Designing an antibody against RaiA

The target is the ribosome-associated translation inhibitor RaiA from the Parcubacteria group, possibly just one domain of it: MKILLKATNFSLTPAISDYIEEKIGGLAKFIPDHDSPAVEARVEVGRTTQHHQKGDVFRAEVNLKIPGQLLRAERETGDLYASIDAVHDEMKRQIISFKEKRISKKVRAARRAEI

The starting antibody Fv, with VH and VL each numbered sequentially, is: VH: EVQLVESGGGLVKPGGSLKLSCAASGFTFSSYRMSWVRQTPEKRLEWVAMISKLGLIIYYPDSVKGRFTISRDNAKNTLYLQMSSLRSEDTAMYYCARHNEYGFFDYWGQGTLVTVSS VL: DIQMTQSPASQSASLGESVTITCLASQTIGNNLAWYQQKPGKSPQLLIYAANNLADGVPSRFSGSGSGTKFSFKISSLQAEDFVSYYCQQDTEETFTFGGGTKLEIK

This is the structural model for those sequences.
């Protein structure tokens, strides 16, 4: 897996970059063939609009390219680390759901070939 | 004691390839981001590659993007730079450098000289 | 790309004097600036990080200041070993750009 990291309206720190690598990189264990050059996570983090009266809103977005699919998750909270956690959890859920659909399709194809 | 020892430099013709190595000791290598930084004959310092702790996040400047590949082997405590399509402007002393927790280069190796000449 | 304009390129001074070296960033970099010293035939050594923090073991005669786009590096009471080269460097996490360097020469 390769991670492409971008920040907007926000300066990355080593601590934030390391957290993203650990958290989003940890999704690799759920991805078939995660070492393939076709597996890429585009991660964007940033502070959103200034017109919020409750202070800053921090956005995290992940676009995960895997064989046969592009998965996307986006979350906004008052804390950037919480936004990264929420995107991780949603992306994990989508990866698992995608794998379950692929397995079911393979089982149906195998049953048809038995004839 | 933190030590970084570069090797693999030499004389190469334009269009050629070299692979540099940096042996790390005296610290937990896998806990640090690493970079290659070069110094030209004109004494300019130029950063050429950065790799994250786990190797999943990599940055290059446009001047070397597509020609240089940084990698690391955390089991061997070794940083690498694969250079290809070398040009005369790539002639420099190449340093292995460690990032501190604030992202700045707190330890540098002694350097290995790369000369690209006909 | 963030460009770092370091000045002067060279400076002459006498022992015991003070000198100031300046770096200008092409866009705001907050406090993400370091200063390095390089002795002839040696690799660079970190002196100051995050604009104004002395690295471990660096004498207090070295200091840094500034934020945003303009940064200064000062050496008070110059000693013989200080007549070497100095570089600034910015860190935006994605790029790491150095100034052109300043060679400090004894009068």
């Amino acid at each position: 897996m390769k991670i492409l990291l971008k920040a907007t309206n926000f300066s990355l720190t080593p601590a934030i970059s390391d957290y993203i690598e650990e958290k989003i990189g940890g999704l690799a264990k759920f991805i078939p063939d995660h070492d393939s050059p076709a597996v890429e996570a585009r991660v964007e983090v940033g502070r959103t609009t200034q017109h919020h009266q409750k202070g800053d809103v921090f956005r995290a977005e992940v676009n995960l390219k895997i064989p046969g699919q592009l998965l996307r998750a986006e979350r906004e909270t008052g804390d950037l680390y919480a936004s990264i956690d929420a995107v991780h959890d949603e992306m994990k859920r989508q990866i698992i759901s995608f794998k379950e659909k692929r397995i079911s399709k393979k089982v149906r194809a195998a049953r048809r070939a038995e004839i | 004691e933190v030590q970084l020892v570069e090797s693999g430099g030499g004389l190469v013709k334009p269009g050629g390839s070299l692979k540099l190595s940096c042996a790390a000791s005296g610290f937990t290598f896998s806990s640090y981001r690493m970079s290659w930084v070069r110094q030209t004959p004109e004494k300019r310092l130029e950063w050429v590659a950065m790799i994250s702790k786990l190797g999943l996040i990599i940055y290059y400047p446009d001047s070397v993007k597509g020609r240089f590949t940084i990698s690391r082997d955390n089991a061997k405590n070794t940083l690498y730079l694969q250079m290809s399509s070398l040009r005369s402007e790539d002639t420099a002393m190449y340093y292995c450098a460690r990032h501190n927790e604030y992202g700045f280069f707190d330890y540098w190796g002694q350097g290995t000289l790369v000369t690209v000449s006909s | 790309d963030i460009q770092m304009t370091q000045s002067p390129a060279s400076q002459s001074a006498s022992l015991g004097e003070s000198v100031t070296i300046t770096c200008l960033a092409s866009q705001t970099i907050g406090n993400n600036l370091a200063w390095y010293q390089q002795k002839p035939g040696k690799s660079p050594q970190l002196l100051i990080y995050a604009a104004n923090n002395l690295a471990d073991g660096v004498p207090s005669r070295f200091s840094g200041s500034g934020s945003g786009t303009k940064f200064s590096f000062k050496i008070s009471s110059l000693q013989a070993e200080d007549f070497v080269s100095y570089y600034c460097q910015q860190d935006t996490e994605e790029t790491f750009t150095f100034g052109g360097g300043t060679k400090l020469e004894i009068k």

Every structure and binding effect here is a prediction from computer-generated interfaces, and none has been measured.

We begin with VH leucine 54 to arginine. Leu54, in CDR-H2, rests against Glu21 on a helix of the target and hydrogen bonds to it through its backbone. It seems from the prediction that this variant binds far less strongly than the parent sequence, our best design so far. No reliable complex emerges. A positive charge beside a glutamate sounds attractive, but leucine's nonpolar packing probably matters more here.

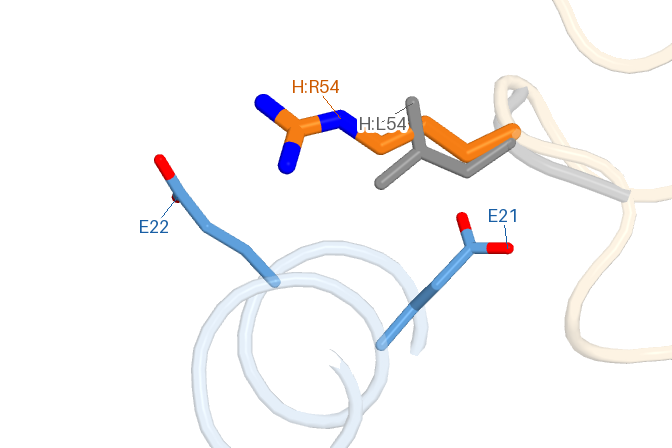
VH leucine 54 to arginine, overlaid on the parent's pose near target Glu21 and Glu22, with the old side chain gray, the new one orange and target residues blue. Throughout, dashed lines are the polar contacts of just the one model drawn; some don't hold up in repeat predictions, and the text doesn't count them.

Next door, we take VH glycine 55 to leucine. The Gly55 backbone also hydrogen bonds to target Glu21. After this mutation, the antibody is expected to show a large loss in affinity, and it has no dependable docked position. Glycine allows backbone angles that other residues find costly, and the loop may need them to wrap around the glutamate.

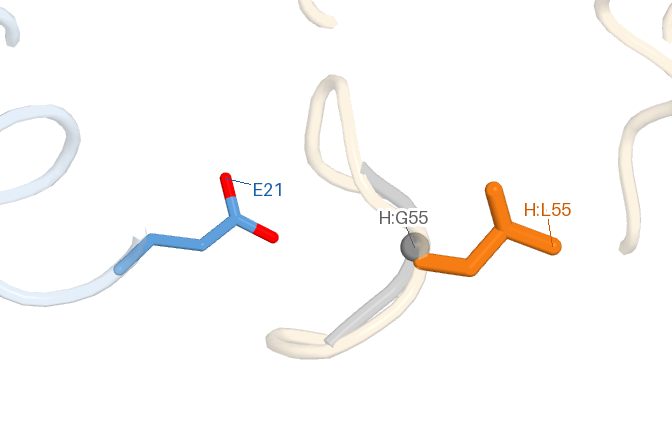
VH glycine 55 to leucine, with target Glu21.

Now consider VH leucine 54 to lysine, again replacing the side chain that lies against target Glu21. If we make this mutation, the antibody is predicted to bind much worse. As with arginine, the model cannot settle on a complex, which suggests that a long, charged side chain is a poor substitute for leucine here.

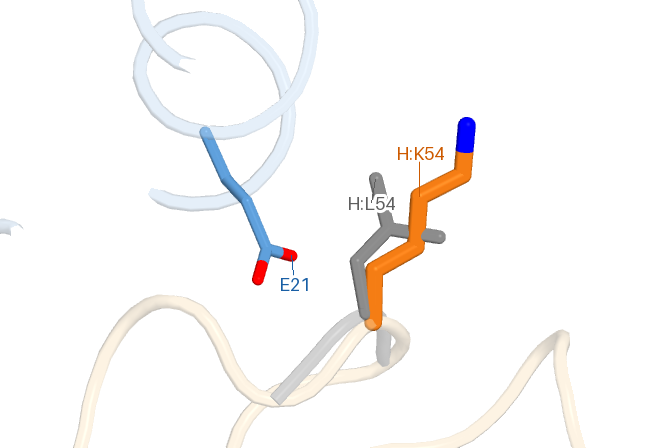
VH leucine 54 to lysine, overlaid on the parent's pose beside target Glu21.

We cross to CDR-L3 for VL glutamate 94 to isoleucine. Glu94 only grazes target Leu5, Lys6, Ala7 and Leu12. The computed consequence for complex formation is a large loss, with no trustworthy arrangement of the partners. Such light contacts hardly explain that. Perhaps the negative charge complements target Lys6, or the glutamate helps shape its own loop.

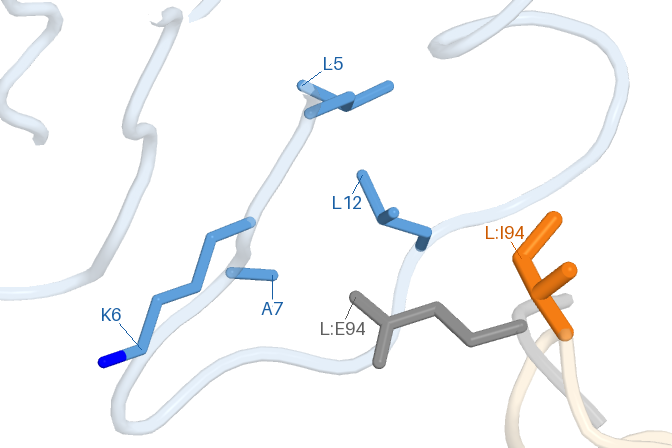
VL glutamate 94 to isoleucine, overlaid on the parent's pose with target Leu5, Lys6, Ala7 and Leu12.

In CDR-H3, our candidate is VH tyrosine 102 to isoleucine. Tyr102 just brushes target Pro14. When we introduce this mutation into the parent sequence, predicted binding holds steady. Isoleucine makes the same glancing contact, so the aromatic ring apparently contributes little. We keep the parent sequence.

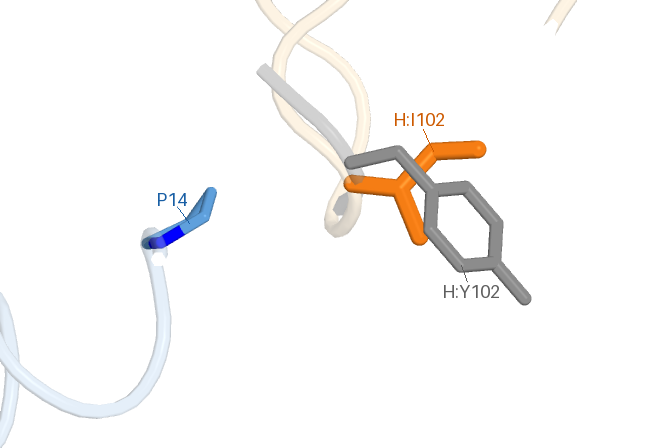
VH tyrosine 102 to isoleucine, with target Pro14.

Next comes VH leucine 54 to isoleucine, which swaps the residue lying against target Glu21 for its isomer. Assessed computationally, this candidate underperforms the parent sequence. Both the packing and the backbone hydrogen bond survive, so the contacts do not reveal the cause. Branching closer to the backbone may sit less comfortably in this loop, though it costs less than either charged residue does.

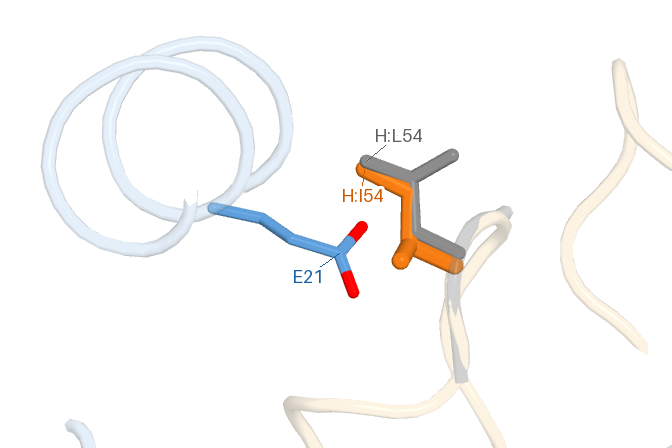
VH leucine 54 to isoleucine, with target Glu21.

Further along, we try VH leucine 56 to glycine. Leu56 nestles against target Ile3 and Glu21. Its backbone hydrogen bonds both to Glu21 and to the backbone of Ile3, in a strand of the target. It seems that this variant binds far less strongly in the model, which finds no convincing complex. Glycine could still make those bonds in principle, so the likely trouble is lost packing and a floppier loop.

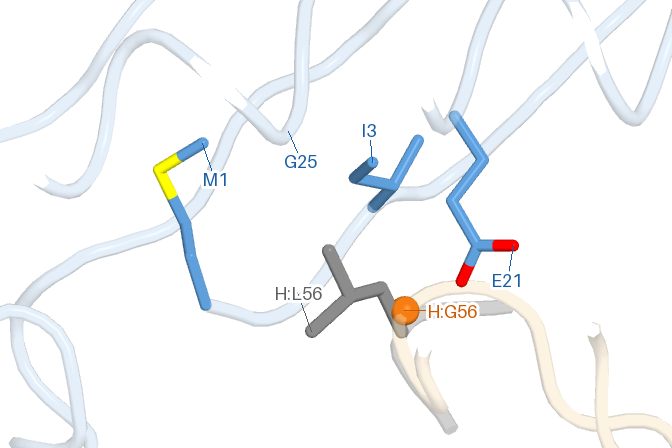
VH leucine 56 to glycine, with target Met1, Ile3, Glu21 and Gly25.

Now we take VH serine 52 to proline. Ser52, near the start of CDR-H2, forms a hydrogen bond with target Glu21. After the mutation, the antibody shows a loss in predicted affinity. Proline presses against Glu21, but it has no hydrogen to donate. A partly enclosed carboxylate needs polar partners, and simple contact is probably a poor exchange for one.

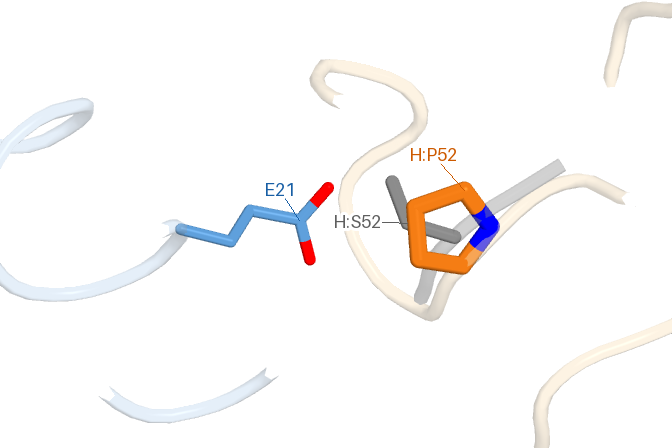
VH serine 52 to proline, with target Glu21.

We return to CDR-H3 with VH tyrosine 102 to aspartate, replacing the ring that skims target Pro14. If this mutation is made, the antibody is expected to bind better. Aspartate still only skims Pro14, and the hydrogen bond from VH Tyr59 to the backbone of target Leu5 disappears, so the contacts do not account for the gain. Since isoleucine made no difference, charge or an effect on loop shape is a plausible guess. We carry Asp102 forward in the new parent sequence.

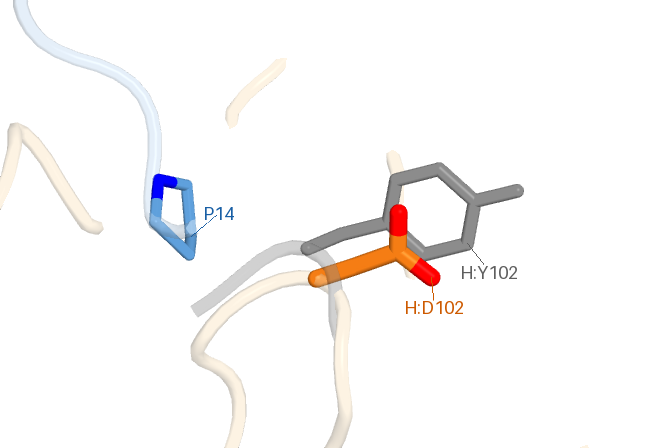
VH tyrosine 102 to aspartate, with target Pro14.

On that background, we try VH leucine 56 to lysine, at the residue that lies against target Ile3 and Glu21. The predicted consequence is a large loss in binding, and no credible complex forms. Lysine has the length to reach, but it may bring a charge to a spot where Ile3 favors a nonpolar neighbor.

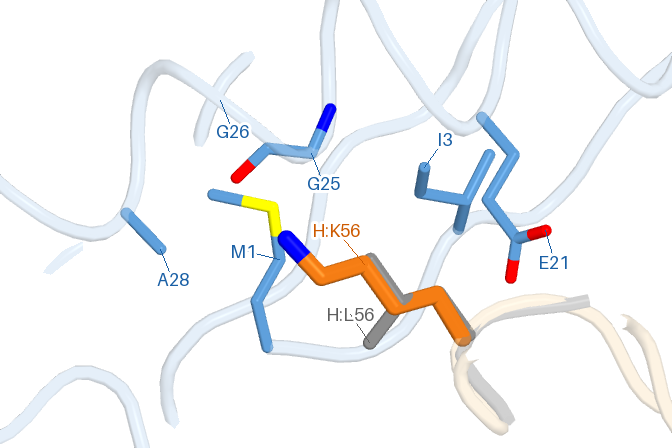
VH leucine 56 to lysine, overlaid on the parent's pose with target Met1, Ile3, Glu21, Gly25, Gly26 and Ala28.

At the same position, we take VH leucine 56 to valine, shortening the side chain that meets target Ile3 and Glu21. When this mutation enters the parent sequence, modelled binding declines sharply. Again the antibody finds no dependable placement. Being hydrophobic is apparently not enough: valine may fall short of the target surface, or its branching may disturb the backbone.

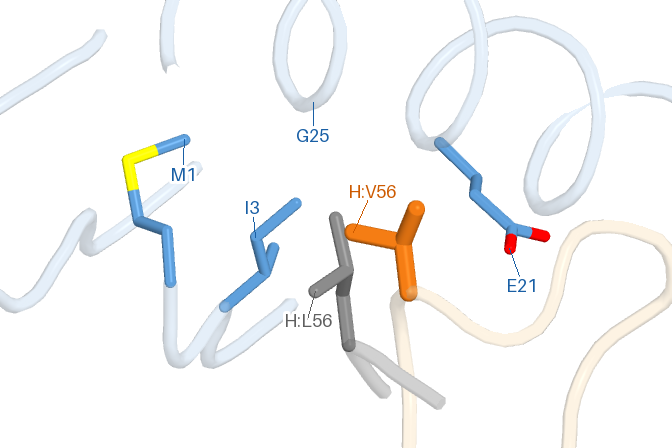
VH leucine 56 to valine, with target Met1, Ile3, Glu21 and Gly25.

Our next candidate is VH glycine 55 to glutamine, where the backbone hydrogen bonds to target Glu21. In the computed comparison, it underperforms the parent sequence. Gln55 keeps that bond, but the parent's backbone hydrogen bond from VH Lys53 to Glu21 is lost. Meanwhile, VL Glu93 gives up its hydrogen bond to target Ser17 and leans on target Thr13 and Pro14. Together with the leucine result, this suggests that a side chain at position 55 strains the loop and shifts the fit.

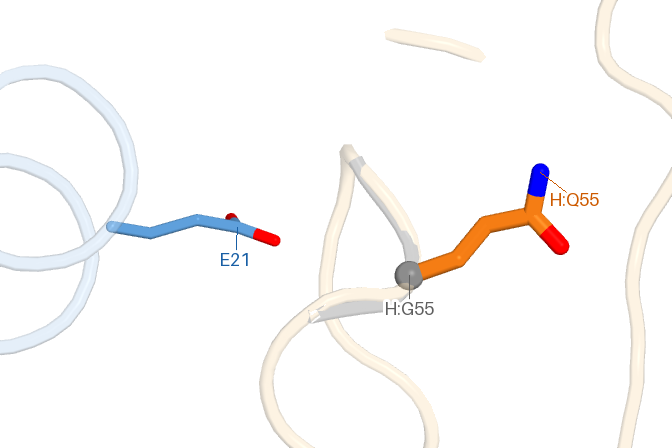
VH glycine 55 to glutamine, with target Glu21.

Now consider VH leucine 56 to tyrosine, putting a ring where leucine contacts target Ile3 and Glu21. It seems that this variant is predicted to bind about as strongly as the parent sequence. Tyr56 preserves the backbone bonds and packing while extending to target Met1 and Gly25, and VH Ile57 now meets target Leu5. The site probably needs a sizeable, largely nonpolar side chain, which glycine, lysine and valine do not supply. The extra contact brings no clear gain, so we stay with leucine.

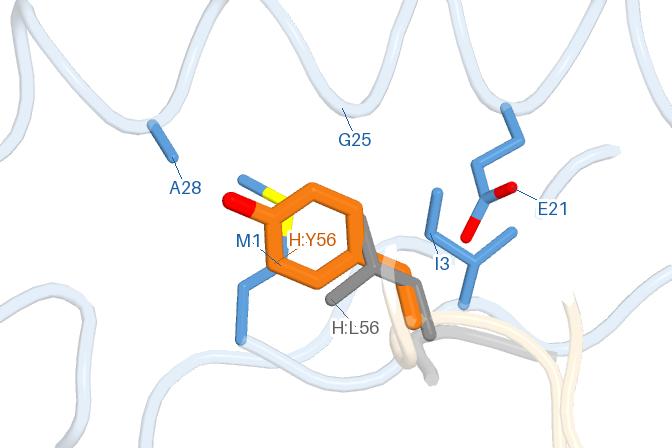
VH leucine 56 to tyrosine, with target Met1, Ile3, Glu21, Gly25 and Ala28.

In CDR-H1, we try VH arginine 33 to asparagine. Arg33 lies against target Pro14. After this mutation, the antibody is expected to suffer a large loss in affinity, and the model offers no reliable complex. Asparagine is probably too short to cover the proline. Removing a positive charge in the vicinity of target Asp18 might also matter, although no salt bridge is seen between Arg33 and that residue.

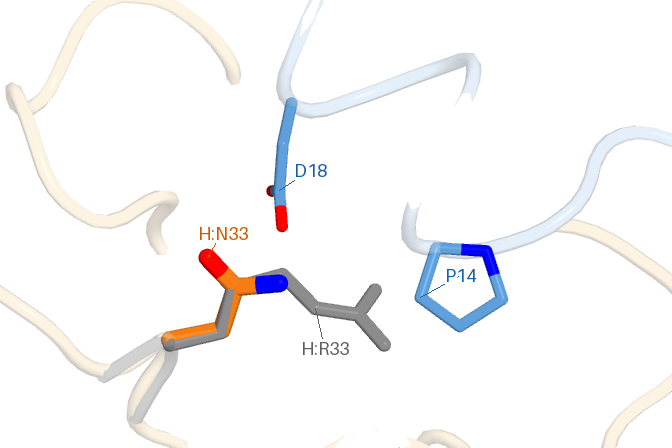
VH arginine 33 to asparagine, overlaid on the parent's pose with target Pro14 and Asp18.

Back in CDR-L3, we take VL glutamate 93 to isoleucine. Glu93 rests on target Leu12 and hydrogen bonds to target Ser17. If we make this mutation, the antibody is predicted to bind better. Ile93 gives up the hydrogen bond but packs against both Leu12 and Pro14. These form a nonpolar patch where a target loop runs into the helix, and covering it with hydrocarbon is likely more favorable than holding a carboxylate there. Ile93 joins the parent sequence.

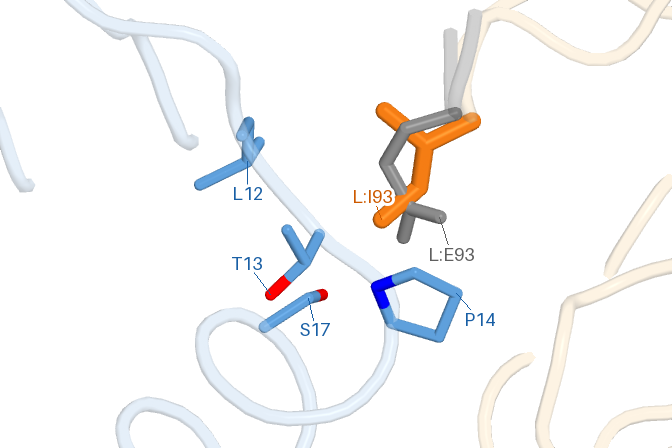
VL glutamate 93 to isoleucine, with target Leu12, Thr13, Pro14 and Ser17.

We turn to VH tyrosine 32 to histidine, in CDR-H1. Tyr32 makes no lasting contact with the target. The computed consequence for complex formation is no real difference. Histidine makes no persistent contact either, which probably explains the indifference, and we keep tyrosine.

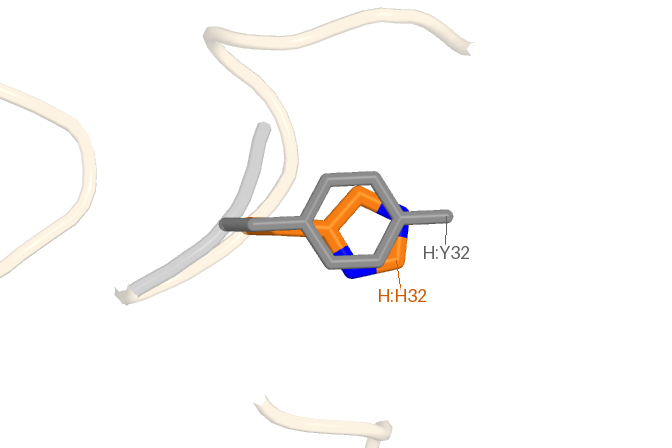
VH tyrosine 32 to histidine, with no target residue near enough to draw.

The best design overall therefore carries VH tyrosine 102 to aspartate and VL glutamate 93 to isoleucine. It is predicted to bind far better than the starting antibody, and its interface is modelled with confidence. Here is its sequence: VH: EVQLVESGGGLVKPGGSLKLSCAASGFTFSSYRMSWVRQTPEKRLEWVAMISKLGLIIYYPDSVKGRFTISRDNAKNTLYLQMSSLRSEDTAMYYCARHNEDGFFDYWGQGTLVTVSS VL: DIQMTQSPASQSASLGESVTITCLASQTIGNNLAWYQQKPGKSPQLLIYAANNLADGVPSRFSGSGSGTKFSFKISSLQAEDFVSYYCQQDTIETFTFGGGTKLEIK

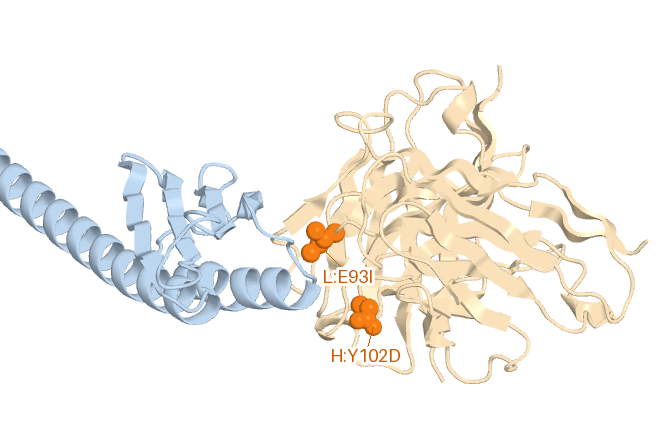
The final complex, with the target pale blue, the antibody pale orange and the side chains of VH Asp102 and VL Ile93 as orange spheres.

So what does this target want? Above all, the predictions favor a CDR-H2 loop that cradles target Glu21, with hydrogen bonds from VH Ser52 and the backbone of VH residues 53 to 56. That means a small hydrogen bond donor at 52, leucine at 54 and glycine at 55. VH position 56 needs a substantial, mostly nonpolar side chain, leucine or tyrosine, to lie with VH Ile57 against target Ile3. VH Lys53 adds a salt bridge to target Asp18, though no candidate tests its worth.

At the other end of the site, the predictions favor covering target Leu12 and Pro14, with hydrophobic isoleucine at VL 93 and the long arginine at VH 33. They also prefer aspartate at VH 102 and glutamate at VL 94, for reasons the contacts leave unclear.

They argue against putting a positive charge at VH 54 or 56 just because a glutamate is near, against proline at VH 52 or a side chain at VH 55, and against shortening VH 33 or 56. Even conservative swaps of the CDR-H2 leucines can cost predicted affinity, so that loop's shape appears to matter as much as its chemistry.